Biochemist: The target is a 4-vinyl reductase 4VR domain-containing protein from a Polyangiaceae bacterium.

Its sequence is: MNSSAYANFDVWGVSLLGQVHAFKQYPTVLDKLLKRTGITDNFDPAFLATHWIPMQRWWQLQHELVAEVGASTSYSAGRKIAEAAPLPPEIDNIRAVLSAVDASYHMHHRKDGNVMFDPSTGTMLEGIGHYRCELHEAQTSATMTLDNPYSCDLDRGILTGFGARFEPAVSVTHMEGGCRKKGDNACQYLVQW

The starting 63-residue minibinder is: SEEQLKRVIKAGKKLIEQFYKYFKDELEAGDKRAKKAYEDNIKKILRDMMGMTEEEVEFAMSL

Predicted complex (target, then binder):
Amino acid sequence: MNSSAYANFDVWGVSLLGQVHAFKQYPTVLDKLLKRTGITDNFDPAFLATHWIPMQRWWQLQHELVAEVGASTSYSAGRKIAEAAPLPPEIDNIRAVLSAVDASYHMHHRKDGNVMFDPSTGTMLEGIGHYRCELHEAQTSATMTLDNPYSCDLDRGILTGFGARFEPAVSVTHMEGGCRKKGDNACQYLVQW
Amino acid sequence: SEEQLKRVIKAGKKLIEQFYKYFKDELEAGDKRAKKAYEDNIKKILRDMMGMTEEEVEFAMSL
């Protein structure tokens, strides 16, 4: 990922709470990495819940956590982000949540200080990629195409976490034919329930 | 409708319980900055993303 390409983007610190909290069991590692990335000096949920975090620093923290405690960390982080995400009451089934993930993703980011999705107008700013949803109406499945700058393991966790809120047996499989880990433009996931 | 209101209140309480987990140690230690951040964010989410009225938010927060 070219981190300089995202210097004008921020992520809402609430999005980080689930993962950062999960790493309280490694307090020395977590505090070191938070401080080194310049996010906070230590675990501080009040700070995270009230601040926008530079996207580059969030991305750097993710990368360094994986290096310190293992690759499964990204999937688990994604699950935690989805677990913590508030949903409007009209989002009450897996098709609705999968269709809404892209908007939620944009609502939790800022570009040049402007929130990237305004639900009152439907206006969406560009620059962070998308979670594109294709529902398979005759089946209990969907194809999700993701070209955002985050890791494909994080995104598998996010999709699984959101799906599981409505369908506990949900399965999310990274499809063949392209992968952001290998330098391709996007990943595709088959979501089945 | 009454059923829709019940679902909204139930979702609000569940959100509060889940969000509390992330602040639990700080809130139990009496950290006033954490208490304010927790309460402000819960109210904002309930009102702005869950569509609750001010009265519904106050009711949910009292439970």

Where does it sit?

Structural biologist: Two binder helices cover the target's helical surface around Leu17, Pro45 and Ala84, and its proline-rich loop from Ala85 to Glu90. Every structure and outcome here is computed, and none is measured.

Biochemist: The first step edits binder Met50 to Ser. The methionine grazes target Leu87 and Pro89. What happens?

Structural biologist: Computed binding goes down sharply, and no reliable placement emerges. Serine is probably too small and polar for that loop. The start remains the working design.

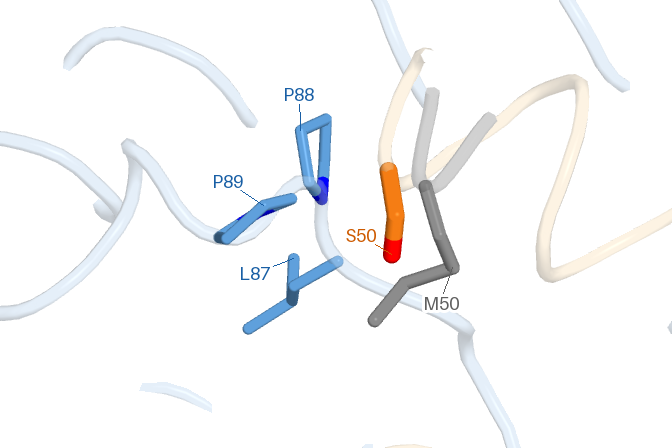
Met50 to Ser, overlaid on the earlier pose, with the old side chain gray, the new one orange, and target Leu87, Pro88 and Pro89 blue. Each close-up shows one of several predicted models, with close polar atoms joined by dashes; the text counts only contacts that most of the models share.

Biochemist: What about Leu15 to Lys, Phe19 to Ile and Tyr22 to Phe? On the target, Leu15 meets Pro86, Phe19 meets Val14 and Leu17, and Tyr22 meets Leu17, Gly18, His21 and Ala84.

Structural biologist: That ranks far worse, with the binder's position uncertain. A charge beside proline or altered aromatic packing could be responsible.

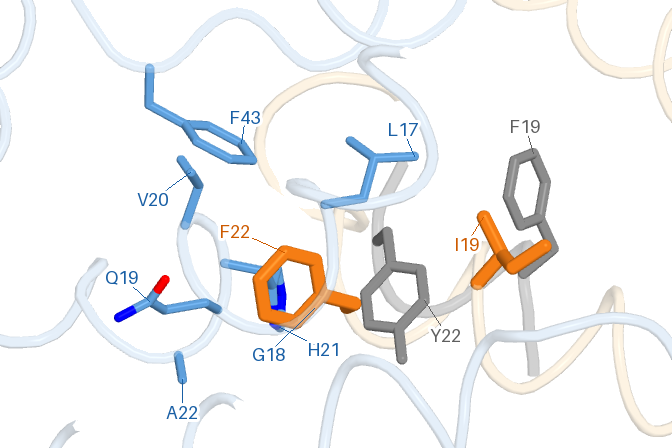
Tyr22 to Phe and Phe19 to Ile, overlaid near target Leu17, Gly18 and His21.

Biochemist: And Phe23 to Leu, Glu26 to Lys and Arg33 to Glu? Phe23 touches target Pro45 and Ala49, while the other two form salt bridges with target Lys24 and Asp44, respectively.

Structural biologist: It is a much poorer predicted binder, lacking a dependable pose. Both reversals would bring like charges together, a plausible cause.

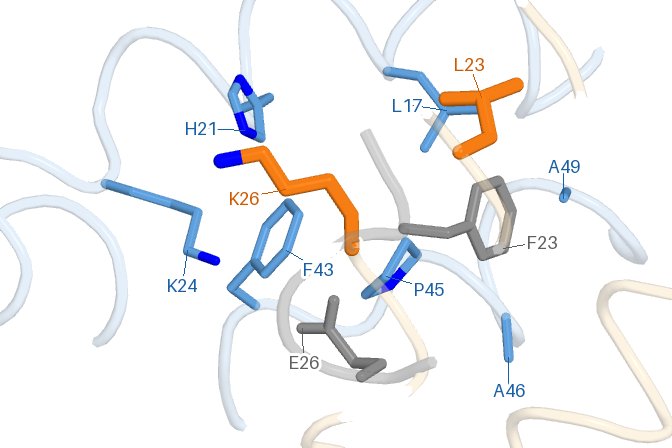
Phe23 to Leu and Glu26 to Lys, overlaid near target Lys24, Pro45 and Ala49.

Biochemist: Lys14 has no steady partner on the target. How does Lys14 to Gln fare?

Structural biologist: Computed binding goes up greatly, and this becomes the working design. Gln14 only brushes target Pro89, but binder Arg7 gains a salt bridge to target Glu90, and binder Lys10 settles against that proline. Binder Arg33 leaves target Ala46, and binder Asn41 loses its hydrogen bond to target Ala49. Removing the charge may let the first helix sit closer to the loop.

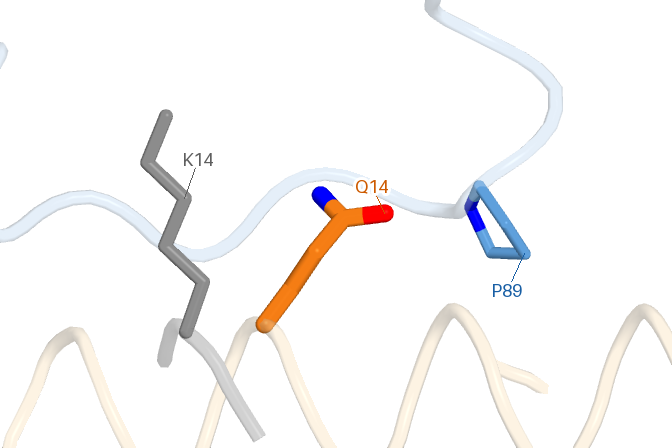
Lys14 to Gln beside target Pro89.

Biochemist: Next is Glu26 to Phe. The glutamate pairs with target Lys24 and rests on Pro45.

Structural biologist: The variant is far inferior by the score and cannot be placed with confidence. A ring presumably cannot make up for the salt bridge.

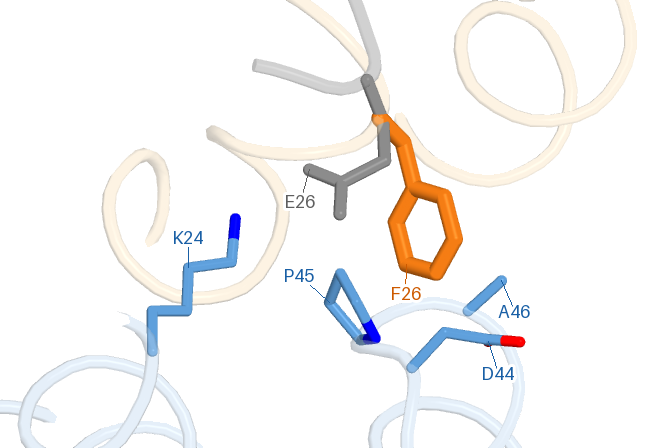
Glu26 to Phe, overlaid near target Lys24 and Pro45.

Biochemist: Binder Met50 now lies against target Pro88. What does Met50 to Trp do?

Structural biologist: It ranks about the same, so the working design keeps methionine. Tryptophan spans target Pro86 through Pro89, and binder Phe23 picks up target Ala46 and Ala49, but binder Leu15 loses target Pro86. The changes may cancel.

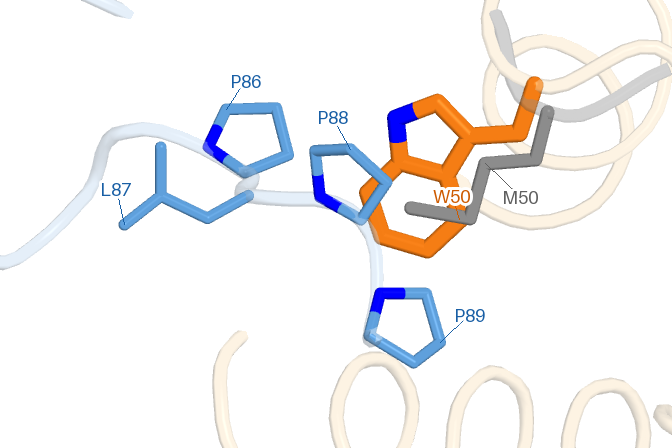
Met50 to Trp beside target Pro86 through Pro89.

Biochemist: Consider Tyr22 to Phe, Ala37 to Tyr and Ile45 to Met. Tyr22 sits by target His21, Ala37 on target Ala46, and Ile45 on target Trp12 and Pro86.

Structural biologist: This is expected to be a much weaker binder, and its pose is unresolved. Tyrosine might overcrowd the alanine's space, though the other edits could matter as much.

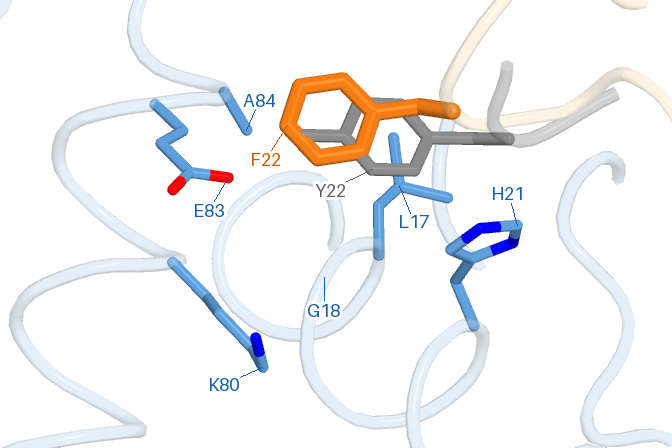
Tyr22 to Phe, overlaid near target Leu17, His21 and Ala84.

Biochemist: How about Gln18 to Ile, Phe19 to Tyr and Tyr22 to Ile? Gln18 hydrogen-bonds to the backbone of target Glu83, Ala84 and Ala85, and both rings touch target Leu17.

Structural biologist: The combination ranks far worse, with no trustworthy arrangement. Isoleucine supplies neither the amide's hydrogen bonds nor an aromatic face, and either loss could hurt.

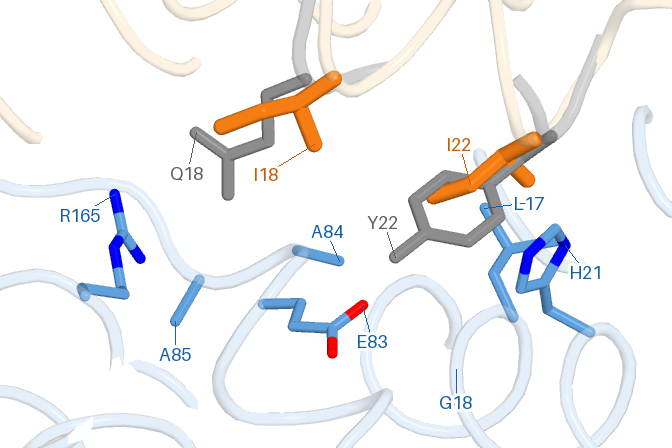
Tyr22 to Ile and Gln18 to Ile near target His21, Glu83, Ala84 and Ala85.

Biochemist: And Lys44 to Tyr, where the lysine makes no lasting target contact?

Structural biologist: Computed binding goes down steeply, and the placement becomes uncertain. The contacts do not explain this.

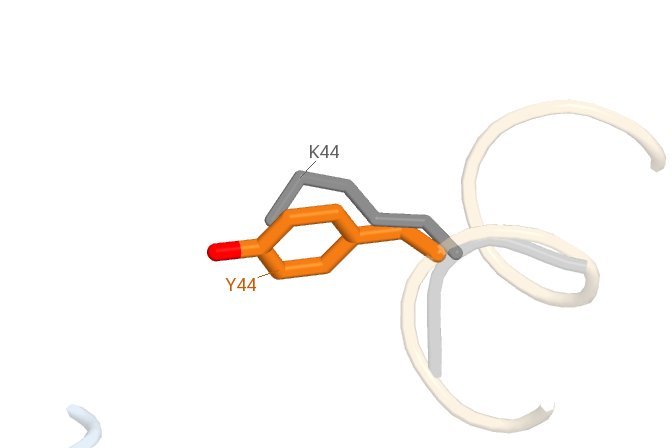
Lys44 to Tyr, overlaid on the earlier pose, with no target residue near enough to draw.

Biochemist: Take Tyr22 to Asn, Glu26 to Ile and Asn41 to Met. Their target partners include His21, Lys24 and Ala49, respectively.

Structural biologist: The result is a far poorer predicted binder without a settled pose. Losing both the ring and the salt bridge is a likely cause.

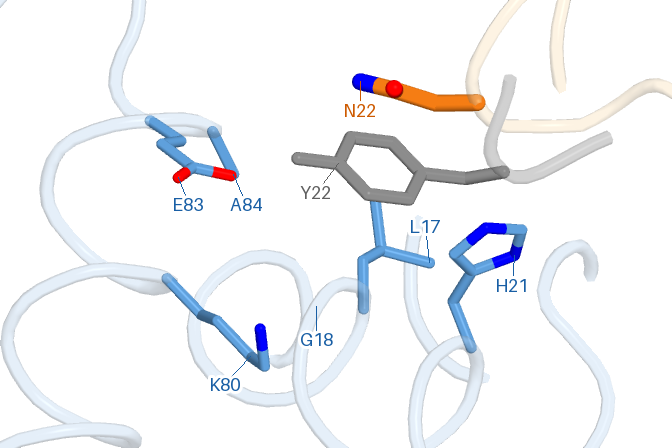
Tyr22 to Asn, overlaid near target Leu17, His21 and Ala84.

Biochemist: What of Phe23 to Tyr? That ring leans on target Pro45.

Structural biologist: It ranks much worse, and its contacts are unclear. The added hydroxyl may lack a partner in this nonpolar patch.

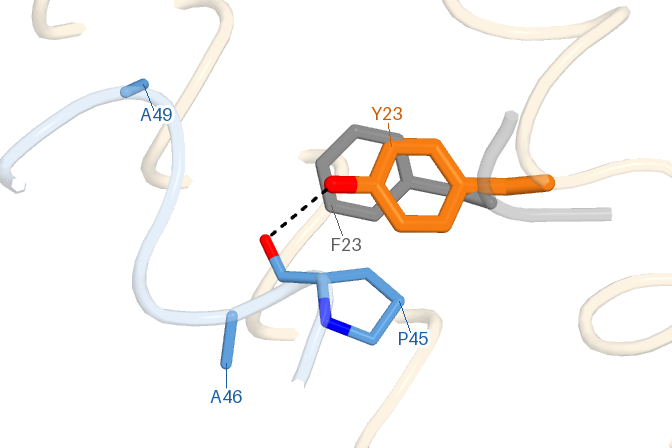
Phe23 to Tyr near target Pro45, Ala46 and Ala49.

Biochemist: Now Lys10 to Met, Glu26 to Ala and Ile45 to Tyr. Lys10 touches target Pro89 and hydrogen-bonds to its backbone, Glu26 pairs with target Lys24, and Ile45 contacts target Trp12 and Pro86.

Structural biologist: By the score it is far inferior, and no convincing complex appears. Two polar links are removed and tyrosine may be too bulky, but these effects cannot be separated.

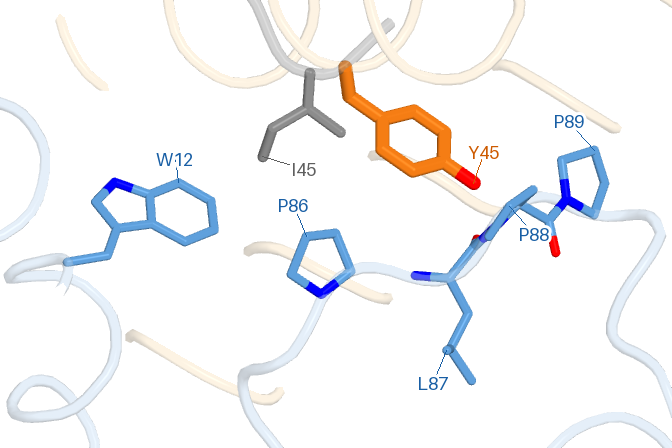
Ile45 to Tyr, overlaid near target Trp12 and Pro86.

Biochemist: What follows from Lys21 to Pro, Tyr22 to Phe and Met49 to Glu? Lys21 bridges to target Glu83, Tyr22 lies by target His21, and Met49 touches target Pro86 and Met107.

Structural biologist: Computed binding goes down a long way, leaving the pose in doubt. Proline could distort the helix, and glutamate seems ill suited to nonpolar neighbours.

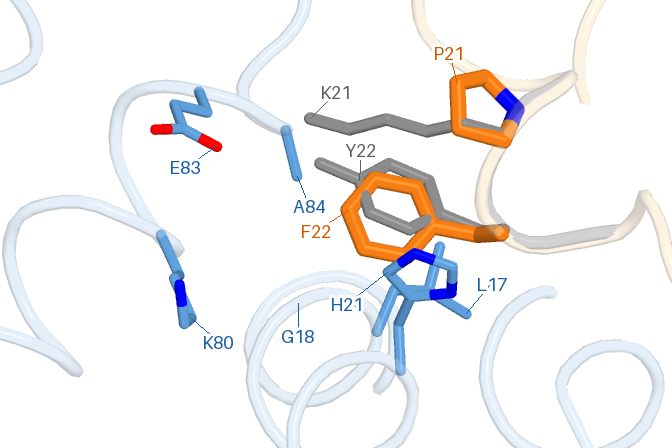
Tyr22 to Phe and Lys21 to Pro, overlaid near target His21 and Glu83.

Biochemist: Then Leu5 to Arg, Phe19 to Tyr and Met50 to Trp? Leu5 has no steady target contact, Phe19 covers target Val14 and Leu17, and Met50 meets target Pro88.

Structural biologist: This is a better predicted binder, and all three edits enter the working design. Tyr19 keeps the packing and adds a hydrogen bond to the backbone of target Ala84. Trp50 covers target Pro86 through Pro89, binder Leu15 loses target Pro86, and Arg5 finds no steady partner. Since tryptophan alone changes the ranking little, the new hydrogen bond is an appealing explanation, but it is not isolated.

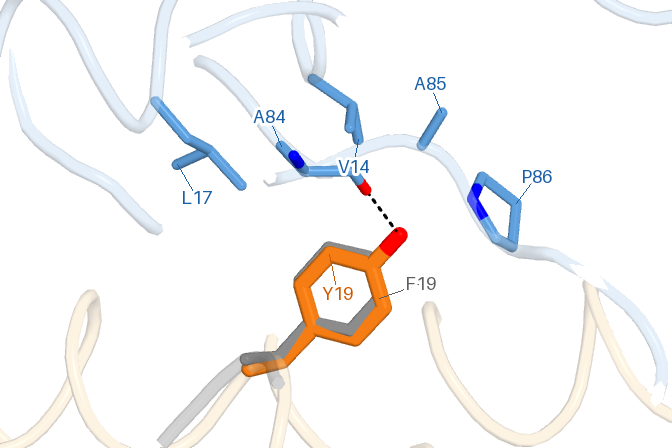
Phe19 to Tyr near target Val14, Leu17 and Ala84.

Biochemist: From there, what about Tyr19 to Val, given its contacts with target Val14, Leu17 and Ala84?

Structural biologist: It is expected to be a far weaker binder. Valine holds none of those contacts, probably for lack of reach. Binder Gln14, Lys21 and Met49 also lose their links to target Leu87, Glu83 and Pro86, respectively, although binder Leu15 regains target Pro86 and binder Lys44 meets target Trp12. Tyrosine stays.

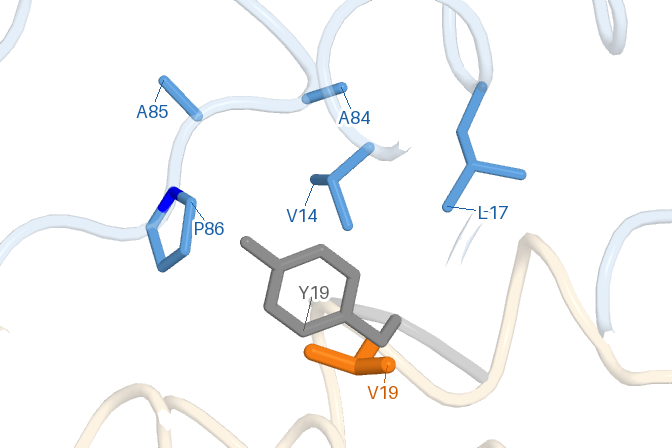
Tyr19 to Val near target Val14, Leu17 and Ala84.

Biochemist: And Arg7 to Lys, Ala11 to Asp and Glu26 to Asp? Their target partners include Glu90, Pro89 and Lys24, in that order.

Structural biologist: That ranks far worse, with no reliable placement. Aspartate would put a charge against proline, and the two shortened side chains may miss their salt bridges.

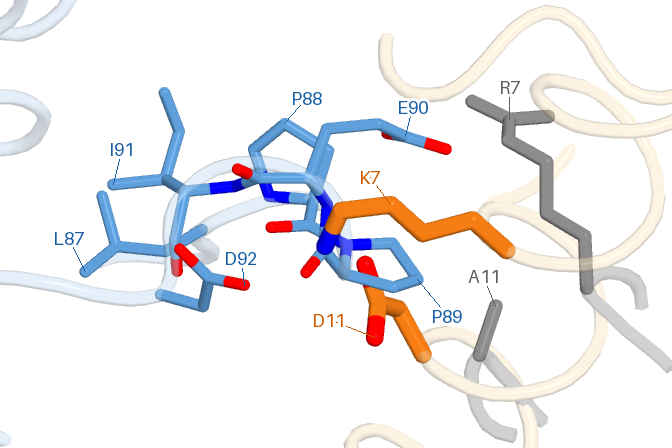
Ala11 to Asp and Arg7 to Lys, overlaid near target Pro89 and Glu90.

Biochemist: Which design comes out best overall?

Structural biologist: The one carrying Leu5 to Arg, Lys14 to Gln, Phe19 to Tyr and Met50 to Trp. It ranks far better than the start, and its interface is confidently predicted.

Its sequence is: SEEQRKRVIKAGKQLIEQYYKYFKDELEAGDKRAKKAYEDNIKKILRDMWGMTEEEVEFAMSL

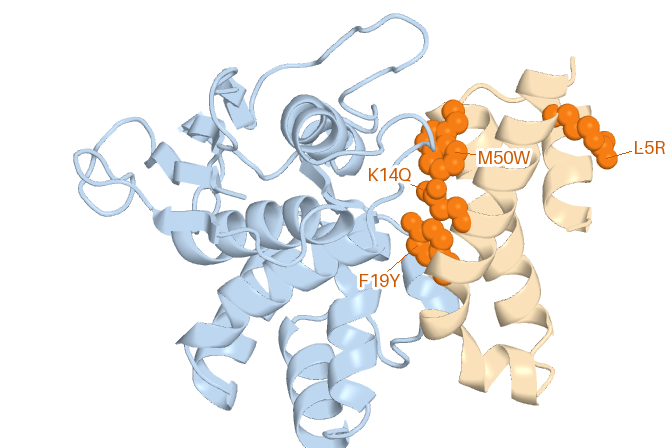
The final complex, with the target pale blue, the binder pale orange, and side chains that differ from the start as orange spheres.

Biochemist: So what does this target want from a binder?

Structural biologist: The predictions favor neutral hydrogen-bonding side chains along the target backbone from Glu83 to Leu87: binder Gln14, the clearest single gain, along with Gln18 and Tyr19. They favor aromatic rings on the helical surface, with binder Tyr19 and Tyr22 on target Leu17, and binder Phe23 on target Pro45. The proline-rich loop takes nonpolar cover from binder Ala11, Ile45, Met49 and either methionine or tryptophan at position 50.

Complementary charges complete the modelled interface, with binder Arg7 at target Glu90, binder Lys21 at target Glu83, binder Asp25 and Glu26 at target Lys24, and binder Arg33 at target Asp44.

Single edits argue against valine at binder position 19, tyrosine at 23 or 44, phenylalanine at 26 and serine at 50. Combined edits suggest, less firmly, keeping Tyr22 and avoiding reversed salt bridges, proline within a helix, and charges against the nonpolar patches.